# Tracing substitutions in a minibinder against a carrier domain-containing protein

The target is a carrier domain-containing protein, or possibly one domain of it: MSAELPTVEELATQLQAVSGADEVDVDAALLQLSDVDSLDLMEWLYGFQNQYPHIPADESLFKDIDDSTTLRTVHQRLLDLVPAAG

The starting design is a 91-residue minibinder: SLPLSPRMRQKKQTKDILIIEFTFSDGVIVNAVIIIDPNDPTKANVTLEARGEIVEFTLPDIGPVFDKKTKLEILIPVMKPIEPLLEKLAQ

Computed backbone of the complex, before any changes:
């Protein structure tokens, strides 16, 4: 049930594992995370797609990324991709 | 079509060169060498290599982006077009 839709905290944990960061503040701007590289974000995306193949996630999650885009922003974009009826 | 969830490691980045190693879960390694086109700085030449197989092509309209844009703004135009080739080479 809830395992089909990750929480923002689960996304943070996944990003920590990919990047090696000790923690990821879900409300910090992604571009300002000193321990997270853009390659880590792309690696995270590919891992996410493998784990959740029913969610049509792609690079659009990072569309128009700027200094106000956070992991919570990305999580909301993911929620918007999951149809209520399937 | 998106590739399997490979591990990605940057081997090199200069203003003209980006080298990434992709390691897929079954142990297949694909190497990507992305070099700013010497004849057109808005384009990059890409070489993908796996198990001796080589695929080469040009990515349009990325120019001298490695020193003027955020890393994500550089990676998105590079990664999207190479994704299906990565998947094919990893099979």
């Amino acid at each position: 049930m809830s395992a089909e839709l990750p929480t923002v905290e689960e996304l943070a944990t996944q990003l920590q594992a990919v990047s090696g960061a000790d923690e990821v503040d879900v409300d910090a701007a992604l571009l300002q995370l000193s321990d997270v590289d853009s390659l880590d974000l792309m690696e995270w995306l590919y891992g996410f797609q493998n784990q959740y193949p029913h969610i049509p996630a792609d690079e659009s999650l990072f569309k128009d990324i700027d200094d106000s885009t956070t992991l919570r922003t990305v999580h909301q974009r993911l929620l918007d991709l999951v149809p209520a009826a399937g | 079509s998106l590739p399997l969830s490979p591990r990605m490691r940057q081997k090199k980045q200069t203003k003209d060169i980006l080298i990434i190693e992709f390691t897929f879960s079954d142990g297949v390694i694909v190497n990507a060498v992305i070099i700013i086109d010497p004849n057109d700085p808005t384009k990059a030449n890409v070489t993908l290599e796996a198990r001796g197989e080589i695929v080469e092509f040009t990515l349009p309209d990325i120019g001298p982006v490695f020193d003027k844009k955020t890393k994500l703004e550089i990676l998105i135009p590079v990664m999207k077009p190479i994704e299906p080739l990565l998947e094919k080479l990893a099979q």

The site is mostly helical, with hydrophobic target residues such as Leu39, Leu41, Met42, Tyr46 and Phe62 alongside acidic Asp37, Glu43 and Glu59. The binder meets it with a helix carrying Leu72, Leu75, Ile76 and Met79, strands carrying Met8 and Ile20, and its N-terminal loop. All structures and binding effects here are computed predictions rather than laboratory measurements.

1. D26N is expected to improve binding, and this mutant becomes the running best. The substitution removes a negative charge from a binder loop, where neither Asp nor Asn keeps contact with the target. Elsewhere, the backbone of binder Pro3 gains a hydrogen bond to target Asn50, so any benefit appears indirect.

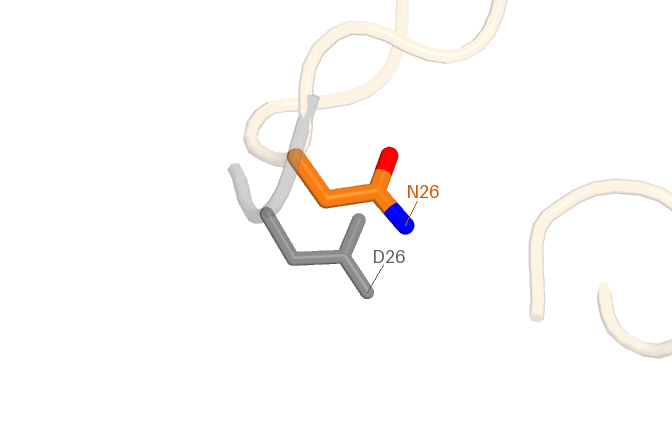
D26N, with no target residue near enough to draw; close-ups show the old side chain in gray, the new in orange and target residues in blue. Dashes in these pictures mark polar contacts in a single prediction; a bond that most other predictions lack is treated as absent in the text.

2. Grafting L2H/S5D/I76V/E83V onto the running best greatly loosens its predicted grip, leaving no reliable bound arrangement. Beforehand, binder loop residues Leu2 and Ser5 hydrogen-bond to target Asn50, and Leu2 rests on target Tyr46. In the binder helix, Ile76 meets target Glu59 and Glu83 hydrogen-bonds to Tyr46. With both regions altered, no single substitution can be blamed.

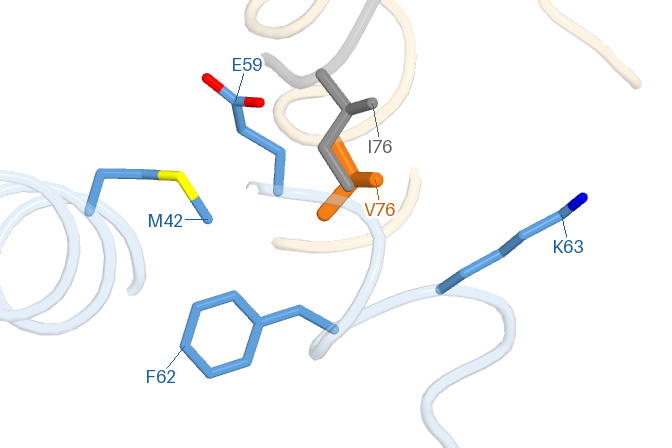
I76V with target Met42, Glu59, Phe62 and Lys63.

3. Under I76W/E83H, the computed affinity moves sharply downward, and the binder cannot be placed with confidence. Tryptophan may be too bulky for the helix position beside target Glu59, or histidine may fail to reproduce the hydrogen bond from binder Glu83 to target Tyr46.

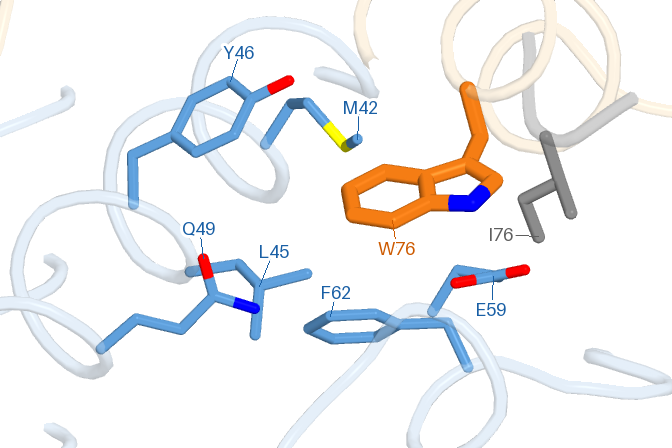
I76W with target Met42, Tyr46, Glu59 and Phe62.

4. Due to L2P, the modelled interaction is severely undermined, and the binding geometry becomes uncertain. Binder Leu2 lies against target Tyr46 while its backbone hydrogen-bonds to target Asn50. Proline has less reach and restricts the backbone, so it could disturb both contacts.

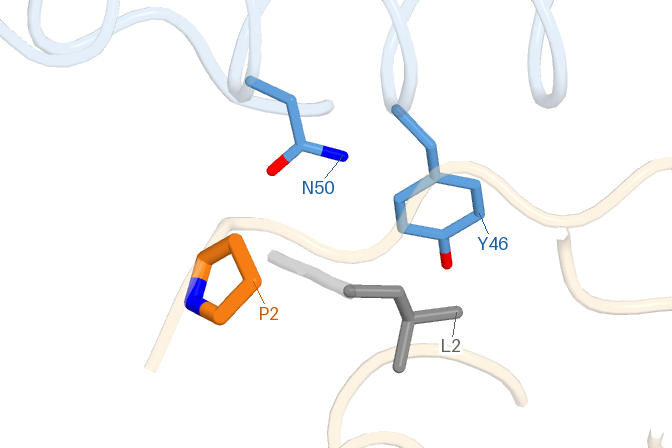
L2P overlaid on the earlier pose, with target Tyr46 and Asn50.

5. With L2M, the binder is predicted to underperform the running best. Methionine keeps both the packing against target Tyr46 and the backbone bond to target Asn50, so the contacts do not explain the decline. Branched leucine may simply fit the ring better than a more flexible chain.

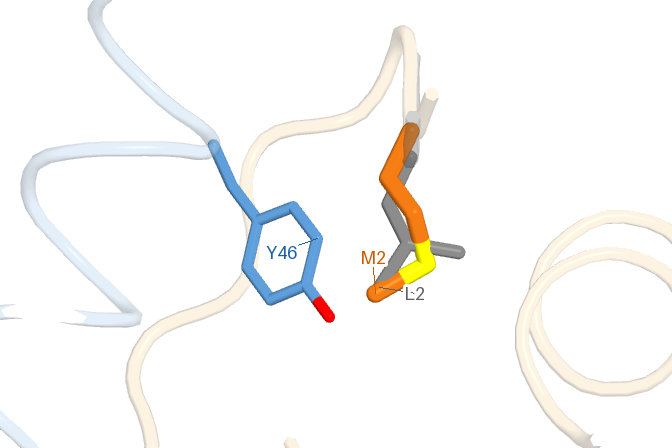
L2M with target Tyr46.

6. Introduced into this binder, L2N is a major setback for predicted binding, and no dependable complex emerges. Asparagine is close to leucine in size but polar. Together with the proline and methionine mutants, this suggests that both hydrophobicity and shape matter against target Tyr46.

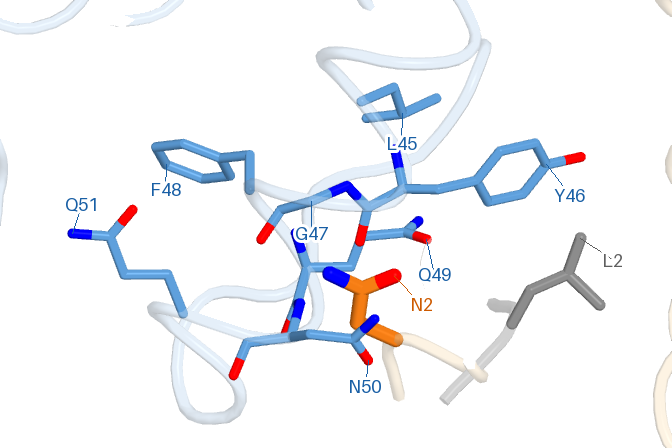
L2N overlaid on the earlier pose, with target Tyr46, Gln49 and Asn50.

7. I76Q/M79K is expected to weaken binding greatly, and the mutant's position on the target is unresolved. In the running best, helix residue Ile76 contacts target Glu59, while Met79 covers target Met42 and Tyr46. Both replacements are polar, and burying lysine's charge on a hydrophobic patch could be costly, though the two effects cannot be separated.

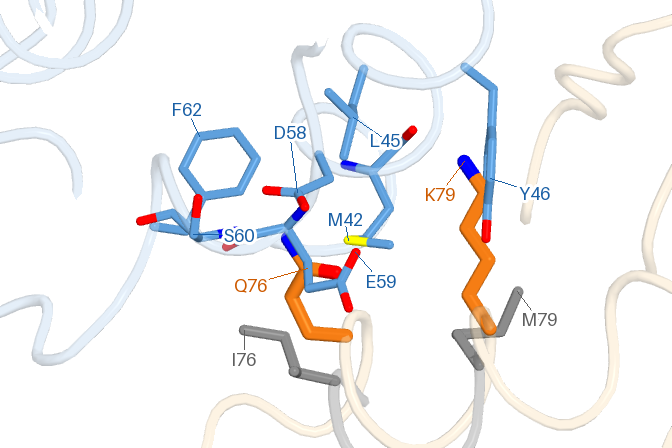
I76Q/M79K overlaid on the earlier pose, with target Met42, Tyr46 and Glu59.

8. Grafting S1E/L2I/L4V/L75F onto the running best loosens its modelled grip drastically. Originally, binder Ser1 contacts target Gln49, Leu2 contacts Tyr46, Leu4 grazes Asn50, and helix residue Leu75 sits against Ser38 and Leu39. The new contacts are too uncertain to read. Phenylalanine might crowd the helix interface, but the altered loop could equally be responsible.

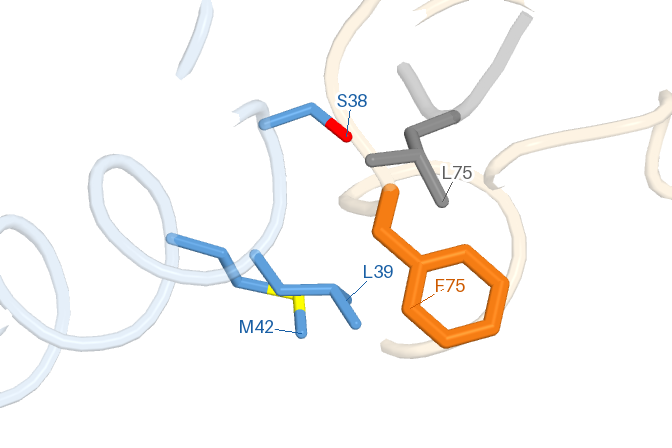
L75F with target Ser38, Leu39 and Met42.

9. Under L4Y/R9L/K71N/M79F, predicted affinity falls steeply, with no trustworthy placement. Binder Leu4 and Arg9 only brush the target, whereas Lys71 forms a salt bridge with target Asp37 and Met79 lies on target Met42 and Tyr46. Neutral asparagine cannot keep that bridge, and rigid phenylalanine may not fit where methionine does; either could contribute.

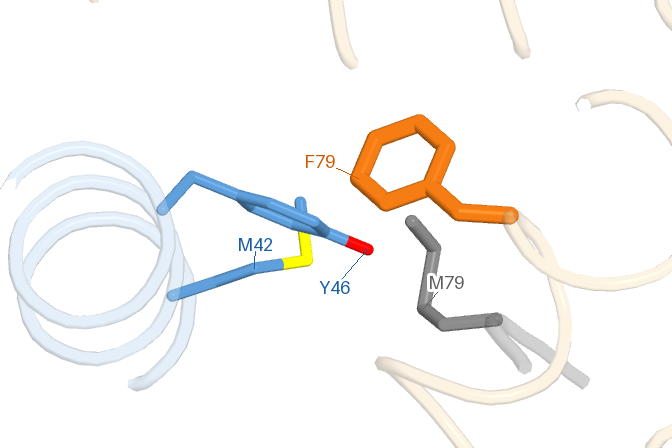
M79F with target Met42 and Tyr46.

10. Due to K80V, the computed interaction is badly undermined, and no clear binding mode remains. Binder Lys80 lies against target Glu59, offering a positive charge near an acid. Valine is uncharged, shorter and less suited to a helix, so the cost may come from the interface or from the binder's own fold.

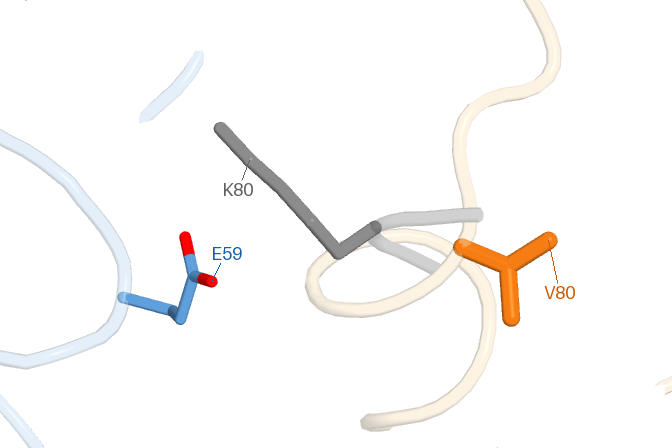
K80V overlaid on the earlier pose, with target Glu59.

11. With S1G/L4G/K71R/L72K, the binder is predicted to fall far short of the running best, and its placement is unreliable. Binder Leu72 nestles among target Leu41, Met42, Phe62 and Ile65, a hydrophobic pocket likely to resist lysine. However, the glycines may also loosen the loop near target Gln49 and Asn50, and arginine may reshape the salt bridge to target Asp37.

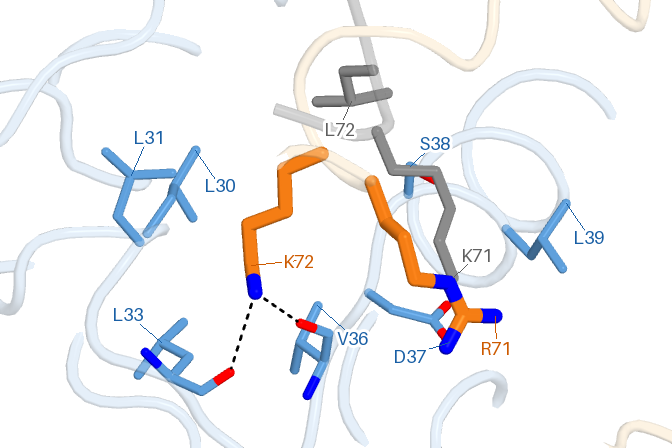
K71R/L72K with target Leu31, Val36, Asp37 and Ser38.

12. Introduced into this binder, D61G is an improvement for predicted binding and is carried forward. This loop position has no lasting target contact before or after. Elsewhere, binder Lys68 gains hydrogen bonds to the backbone of target Leu30 and Leu31 and packs against Leu31, while the binder's first three residues give up contacts with target Gln49 and Asn50. Glycine's flexibility may let the helix settle differently.

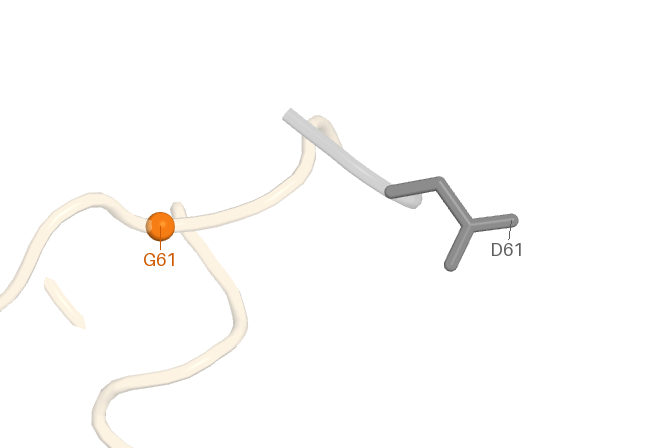
D61G with the old binder overlaid on the new pose and no target residue near enough to draw.

13. K68I is expected to weaken binding. In the running best, this helix lysine hydrogen-bonds to the backbone of target Leu30, Leu31, Leu33 and Val36. Isoleucine keeps the packing on target Leu31 and Ser38 and the backbone bond to Ser38, but has no amino group to offer carbonyl oxygens. That loss probably outweighs a hydrogen bond gained between binder Ser5 and target Asn50.

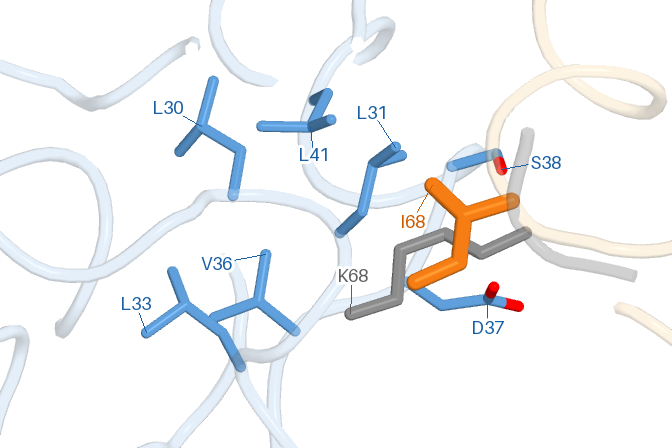
K68I with target Leu30, Leu31, Leu33, Val36 and Ser38.

14. Grafting P60T/P81V onto the running best improves its predicted grip, and both substitutions are kept. Neither position holds a target contact before or after. Binder Leu72 loses touch with target Phe62, and binder Glu83 approaches the like-charged target Glu59, so the contacts do not explain the gain. Removing prolines from a strand and a helix may favor the fold.

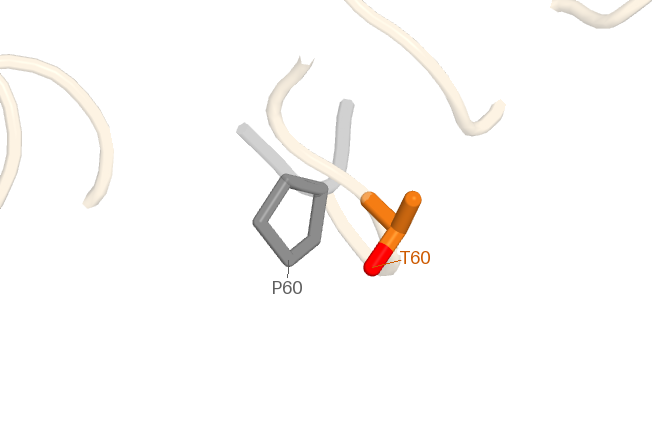
P60T, with no target residue near enough to draw.

15. Under R7Y, the modelled affinity moves downward. Arg7, on the binder's first strand, only skims target Glu43, whereas tyrosine lies against target Gly47. Binder Lys69 gains a hydrogen bond to the backbone of target Ile65 and Leu72 regains target Phe62, while Lys68 loses its packing on target Asp37. Giving up a positive charge near an acidic surface may cost more than the added contacts return.

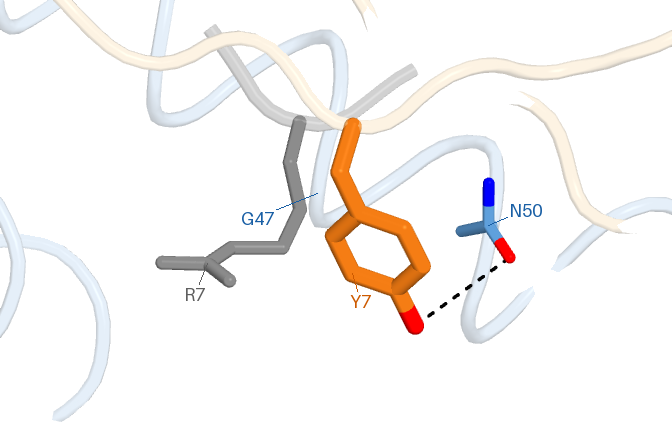
R7Y with the old binder overlaid on the new pose, beside target Gly47 and Asn50.

16. Due to L75Y, the predicted interaction is strongly undermined. Leucine at this helix position touches target Ser38, Leu39 and Met42. Tyrosine keeps the first two but loses Met42, and binder Ile20 parts from target Leu39. The larger, hydroxyl-bearing ring seems to disrupt a closely fitted hydrophobic cluster.

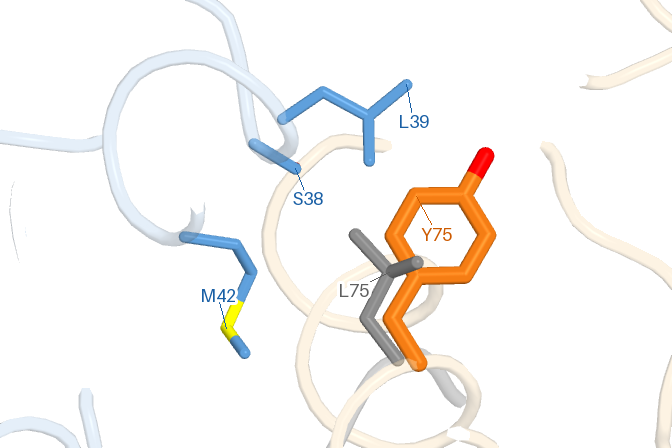
L75Y with target Ser38, Leu39 and Met42.

17. With T58V, the binder is expected to perform about like the running best, and the substitution is not kept. Threonine and valine have similar branched shapes that suit a strand, and neither maintains a target contact here, which plausibly accounts for the neutral result.

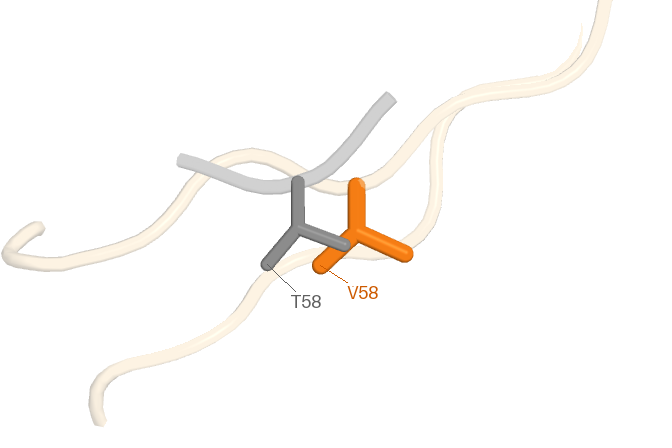
T58V, with no target residue near enough to draw.

18. Introduced together, V28I/I36R/V65T/P77Q is an improvement for computed binding and is retained. Binder positions 28 and 36 lie in a strand, 65 in a loop and 77 in the helix, all without persistent target contacts before or after. Binder Leu72 recovers target Phe62, while Lys80 loses a salt bridge to target Glu59. Replacing another helix proline may help, but its share is not isolated.

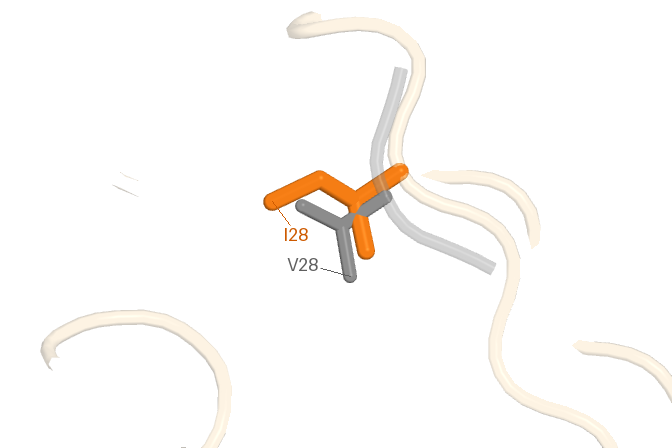
V28I, with no target residue near enough to draw.

The overall best design carries D26N/V28I/I36R/P60T/D61G/V65T/P77Q/P81V and is predicted to bind far better than the start, with a confidently modelled interface: SLPLSPRMRQKKQTKDILIIEFTFSNGIIVNAVIIRDPNDPTKANVTLEARGEIVEFTLTGIGPTFDKKTKLEILIQVMKVIEPLLEKLAQ

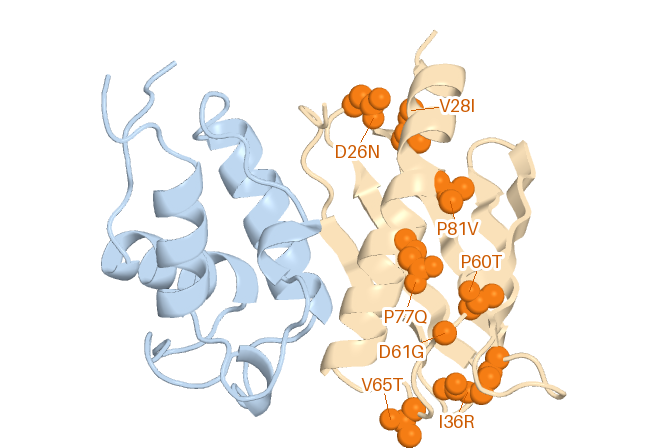
The final complex, with the target in pale blue, the binder in pale orange and side chains that differ from the start as orange spheres.

Against this target, the predictions favor a binder with a nonaromatic, hydrophobic face. Leu72 fills the pocket formed by target Leu41, Met42, Phe62 and Ile65. Binder Met8, Ile20, Leu75 and Ile76 together cover target Leu39 and Met42, while binder Leu2, Pro6 and Met79 surround target Tyr46. Two binder lysines add polar anchors: Lys68 reaches the target backbone between Leu30 and Val36, and Lys71 pairs with target Asp37.

The single substitutions argue against proline, asparagine or methionine at binder position 2, tyrosine at 7 or 75, isoleucine at 68 and valine at 80, even though Lys80 ends without a steady contact. Combined substitutions warn less directly against polar or aromatic residues on the hydrophobic helix face. Every predicted gain comes from positions without steady target contacts, so the predictions favor preserving the contacting side chains and refining the scaffold behind them, particularly loop aspartates and prolines within strands or helices.